Designing a minibinder against a YwqK family antitoxin

The target is a YwqK family antitoxin from a Flavobacterium toxin-antitoxin system, or possibly one domain of it. The site consists mostly of beta strands, with aromatic side chains among charged and polar ones.

Target sequence: MRIKKIAPKIFALLFILTLSGCKTNRIRKNERVGRWVEFDTIEGKIYKSVGRYRNGIGKGTHRQFSDKKLVREEKYKNDICHTIYYHENGKVMTEGYTKMVVTEKEIHWFYNGDWKFYNENGQLLGIRTYENGNAINEIEIQQ

Starting binder, 67 residues: MKKLPGYPDYQMIKLIKQLKEKGIPIKIDDIVDVYISEDGITIKFDPFNSGLYFRFKKEDNEYVLIE

All structures and binding effects here are computed, not measured. Residue names such as W109 always refer to the target, while binder residues go by position. Initially, positions 32, 34 and 36 of the binder's first strand pair backbone to backbone with Y111, W109 and I107, and helix position 13 rests against I42.

Q: If we change D to H at position 29 and V to A at position 34, do we lose affinity?

A: No, we are predicted to gain it, and both substitutions stay. In the loop, aspartate only grazes the target, whereas histidine contacts Y85 and M93 and hydrogen-bonds through its backbone to Y111. Alanine keeps the strand pairing but gives up packing against W109, which helix position 12 takes up as the binder shifts. Either substitution could be responsible.

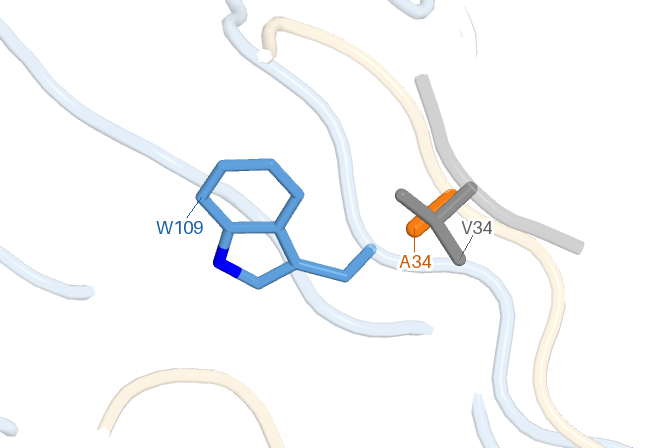
V to A at position 34, with the old side chain gray, the new one orange and target W109 blue. Each close-up shows one of several predicted models, with close polar atoms joined by dashes; some don't hold up in repeat predictions, and the text doesn't count them.

Q: Compared with the best design so far, does binding improve with I to Y at position 13 and I to V at position 31?

A: No, predicted binding is on a par, so neither is kept. Tyrosine retains contact with Y47 and Q64 but not D40, and loop position 31 stays peripheral. Position 14 loses its salt bridge to D40 without evident cost.

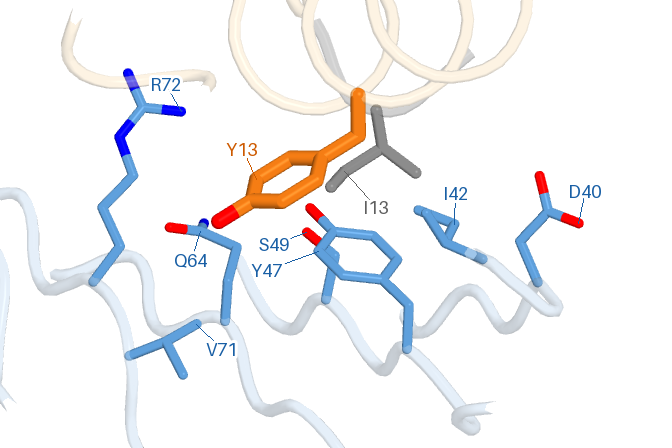
I to Y at position 13, near target D40, Y47 and Q64.

Q: What follows from D to N at position 9, E to Y at position 38 and K to M at position 44?

A: Nothing, in predicted binding, and we keep none. On the helix, asparagine replaces a negative charge near E74 with hydrogen bonds to Y53, H62 and E74. That looks favorable but yields no net gain. Positions 38 and 44 lose only faint contacts.

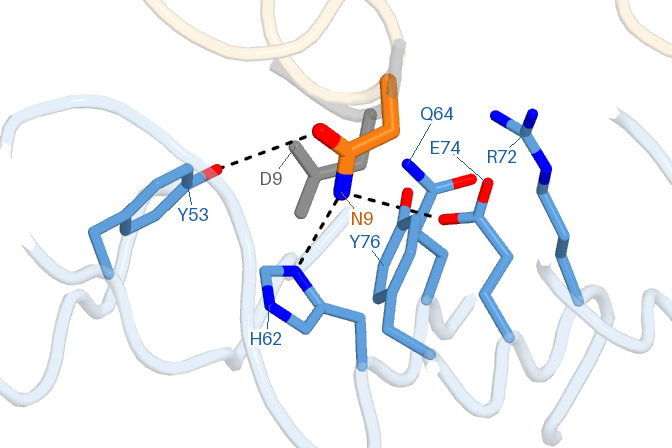
D to N at position 9, near target Y53, H62 and E74.

Q: After I to R at position 28 and H to S at position 29, does the design bind more or less avidly?

A: Apparently neither; modelled binding is similar, and both are dropped. Arginine adds a hydrogen bond to Y85 but puts positive charge beside R72, effects that may cancel. Serine loses M93 while preserving the Y85 contact and the backbone bond to Y111.

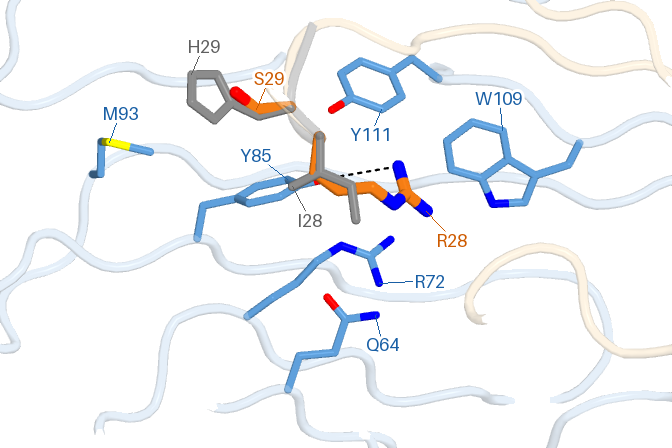
I to R at position 28 and H to S at position 29, near target R72, Y85 and Y111.

Q: Do we lose affinity with P to I at position 8, H to S at position 29, D to N at position 33 and P to V at position 47?

A: No, predicted affinity holds, though nothing is adopted. Isoleucine meets W109 as proline does, serine again keeps the Y111 bond, and asparagine preserves the hydrogen bond to H108, suggesting position 33 needs no charge. Loop position 47 lets go of Y130.

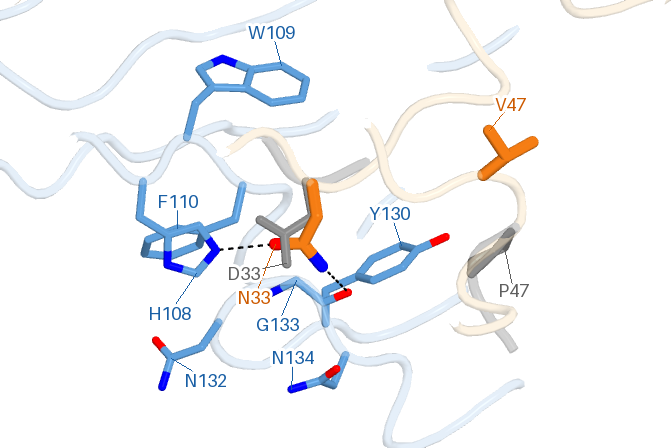
D to N at position 33 and P to V at position 47, near target H108 and Y130.

Q: Does binding improve with L to P at position 4, Y to H at position 10, I to A at position 13 and Y to E at position 35?

A: No, predicted binding declines sharply, and the set is discarded. The binder cannot be placed reliably, so explanations are tentative. Proline may disturb the helix, histidine and alanine may weaken its packing around E38 and Y47, and glutamate would bring like charge toward E106.

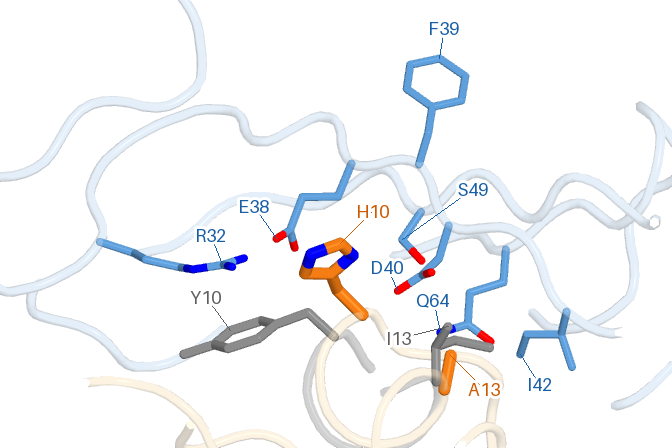
Y to H at position 10 and I to A at position 13, overlaid on the earlier pose near target R32, E38 and D40.

Q: What verdict describes the effect of M to R at position 1, K to H at position 2, A to Y at position 34 and Y to W at position 35?

A: Neutral, as computed, so the best design so far stands. On the strand, tyrosine adds packing against W109, and tryptophan hydrogen-bonds to E106 instead of H108 while lying against both. The first two positions contribute little contact, and the bridge from position 14 to D40 disappears again.

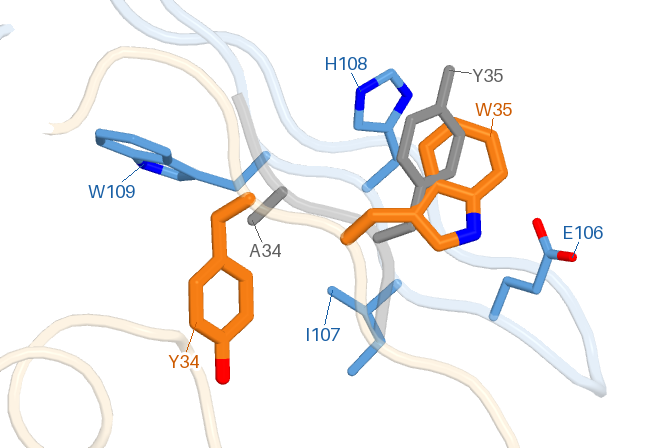
A to Y at position 34 and Y to W at position 35, near target E106, H108 and W109.

Q: After M to I at position 1, Y to R at position 7 and H to M at position 29, is binding more or less avid?

A: Neither, the prediction suggests, and none is retained. Isoleucine reaches N30, while arginine on the helix trades W109 for G58, Y76 and M100. Methionine keeps histidine's contacts and adds T94, so position 29 seems to accept varied uncharged residues.

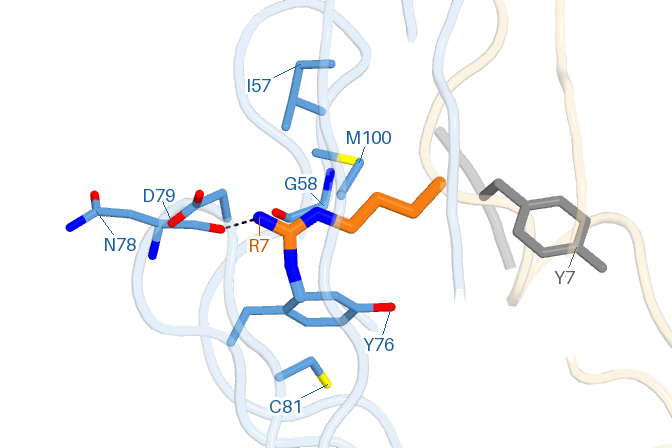
Y to R at position 7, near target G58, Y76 and M100.

Q: If we change K to Y at position 14, A to Y at position 34 and P to F at position 47, do we lose affinity?

A: Yes, predicted affinity falls, and we revert. Position 14 swaps its D40 bridge for contact with I42, position 34 gains W109 packing, and position 47 leaves Y130. Similar contact changes at D40, W109 and Y130 are tolerated in earlier designs, so the cause may be the accompanying shift of the binder, whose helix loses contacts with G56, Q64 and W109.

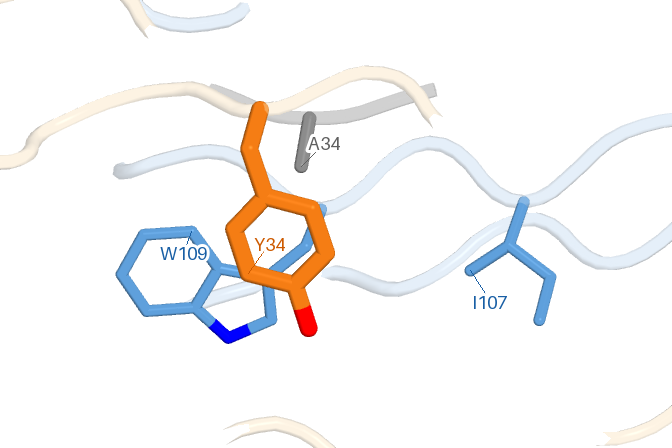
A to Y at position 34, near target I107 and W109.

Q: Do M to H at position 1, Y to D at position 10 and M to W at position 12 improve on the best design so far?

A: No, computed binding is comparable, and they are set aside. Aspartate forms a salt bridge with R32 and a hydrogen bond to Y53, perhaps offset by repulsion from E38. Tryptophan takes over methionine's contact with W109, and histidine finds no lasting partner.

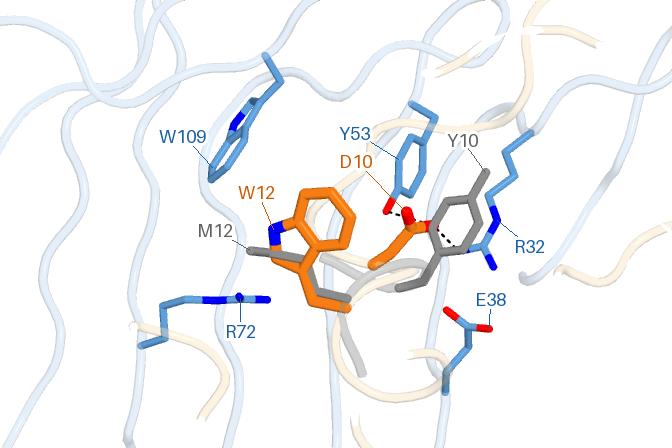
Y to D at position 10 and M to W at position 12, near target R32, E38 and W109.

Q: What is the consequence of K to Q at position 2, D to S at position 33 and E to H at position 38?

A: None, by prediction, so we move on without them. Serine preserves the H108 hydrogen bond, adds one to the W109 backbone and contacts F110 instead of G133. Positions 2 and 38 remain marginal.

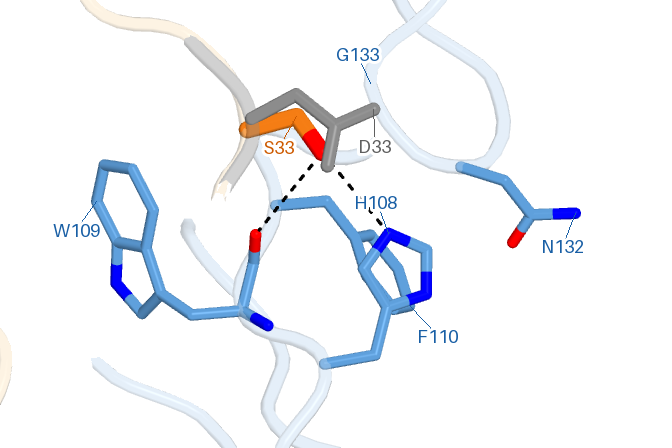
D to S at position 33, near target H108, W109 and F110.

Q: After P to A at position 5, Y to F at position 10, M to F at position 12 and D to E at position 33, does the design bind more or less avidly?

A: More avidly, as modelled, and all four carry forward. Lacking tyrosine's hydroxyl, position 10 leaves R32 and spreads across E38, F39, D40, Y47, K48 and S49. That broad packing may help, as may alanine's suitability for a helix, but neither is tested alone. Glutamate keeps the H108 bond and touches F110, while position 12 loses W109.

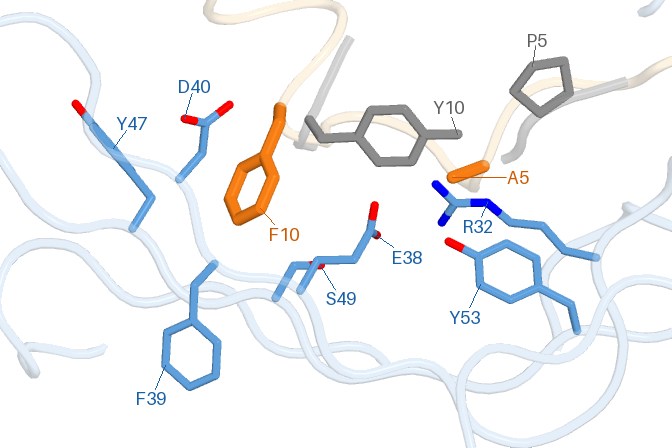
Y to F at position 10 and P to A at position 5, with the earlier binder overlaid on this pose, near target E38, Y47 and Y53.

Q: Do we lose affinity with D to F at position 9 and Y to R at position 35?

A: No, predicted affinity rises, and both are kept. Where aspartate now only brushes the target, phenylalanine settles against Y47, Q64 and V71, plausibly burying nonpolar surface. Arginine lies along H108, as tyrosine does, and adds a salt bridge to E106. The gain could come from either or both.

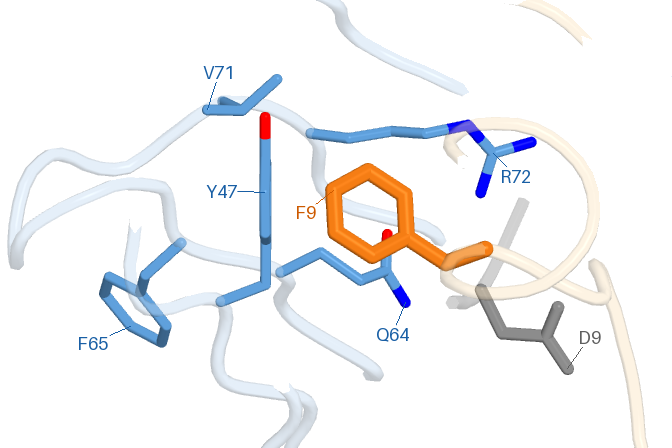
D to F at position 9, near target Y47, Q64 and V71.

Q: Does binding improve with F to W at position 9, I to V at position 13, and K to Y at positions 14 and 20?

A: No, predicted binding declines, and these helix substitutions are dropped. Tryptophan trades Y47 and V71 for R72, and the shorter valine loses I42. The tyrosines remove salt bridges to D40 and E43, although position 14 still hydrogen-bonds to D40 and position 17 picks up E43. The binder shifts, perhaps reflecting a poorer fit.

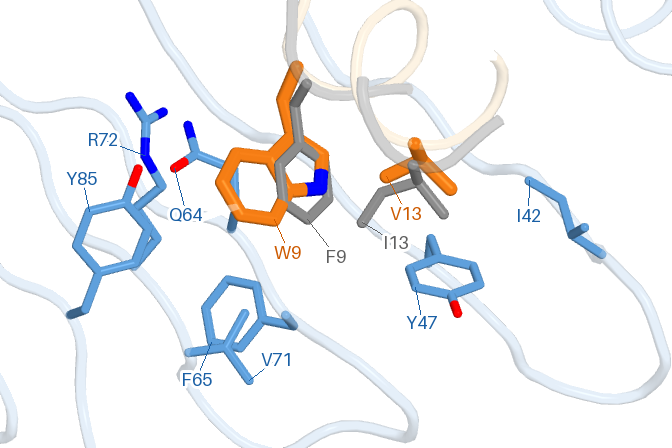
F to W at position 9 and I to V at position 13, near target I42, Y47 and R72.

Q: What verdict sums up G to S at position 6, P to M at position 8 and E to D at position 33?

A: Improvement, in the prediction, and all three stay. Two largely idle helix positions engage: serine meets R32 and Y53, and methionine reaches W109 as position 7 leaves it. Replacing glycine and proline may also steady the helix. Aspartate keeps the H108 bond, and position 2 gains a salt bridge to E31.

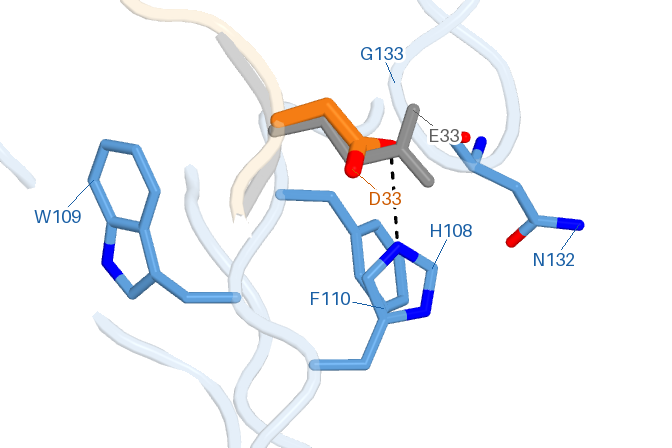
E to D at position 33, near target H108 and F110.

Q: After Y to K at position 7, L to Q at position 15 and I to L at position 28, is binding more or less avid?

A: Far less avid, as computed, so none is kept. Position 7 loses its current hydrogen bond to D40, position 28 loosens from Y85, and the binder shifts. Position 15 has no steady target contact either way, though glutamine might weaken the binder's own core. Earlier designs tolerate arginine at 7 and 28, so the contacts do not fully explain this drop.

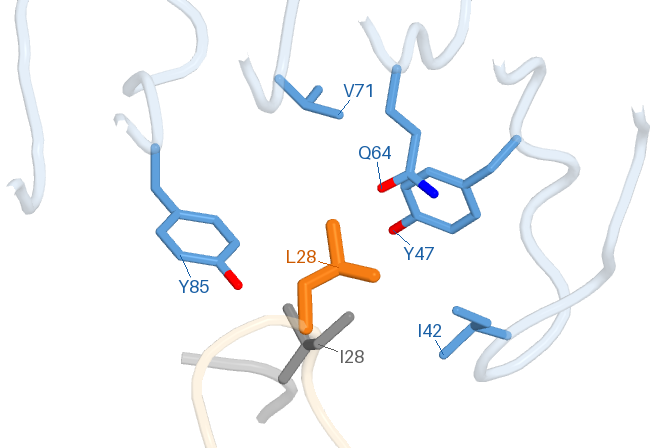
I to L at position 28, near target I42, Q64 and Y85.

Q: If we change I to Y at position 24, S to T at position 37 and D to N at position 60, do we lose affinity?

A: No, predicted affinity is maintained, and the best design so far stays. Threonine firms up a faint contact with E106, while loop positions 24 and 60 remain off the interface.

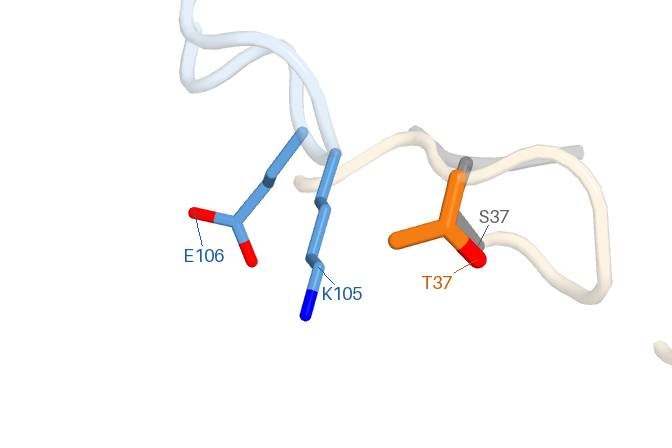
S to T at position 37, near target K105 and E106.

The best design overall combines the four retained sets of substitutions and is predicted to bind far better than the start, with a confidently modelled interface.

Final sequence: MKKLASYMFFQFIKLIKQLKEKGIPIKIHDIVDARISEDGITIKFDPFNSGLYFRFKKEDNEYVLIE

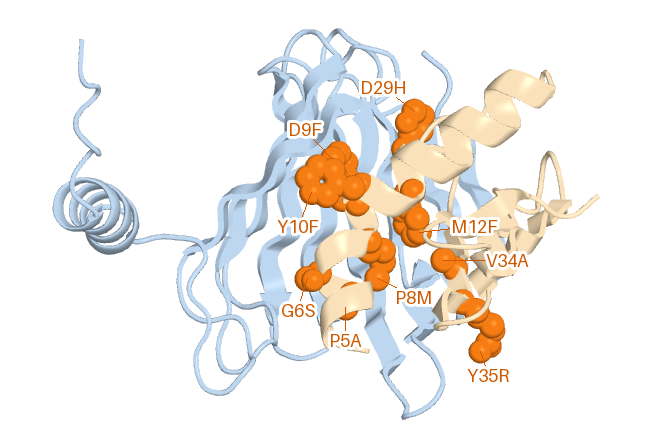
The final complex, with the target pale blue, the binder pale orange and side chains that differ from the start as orange spheres.

The predictions favor a binder that pairs a strand with this target and packs a helix alongside. Positions 32, 34 and 36 supply the backbone bonds, with alanine sufficient at 34. Position 33 suits a polar partner for H108, position 35 an arginine facing E106, and position 29 an uncharged residue against Y85. On the helix, they favor methionine at 8 against W109, phenylalanines at 9 and 10 and isoleucine at 13 around Y47, and lysines at 2, 14 and 20 facing acidic residues.

They disfavor designs with proline at 4, glutamate at 35, tryptophan at 9, smaller residues at 13 or tyrosine at 14, as well as the combination of lysine at 7, glutamine at 15 and leucine at 28. Because every substitution is tested alongside others, each individual preference remains an inference.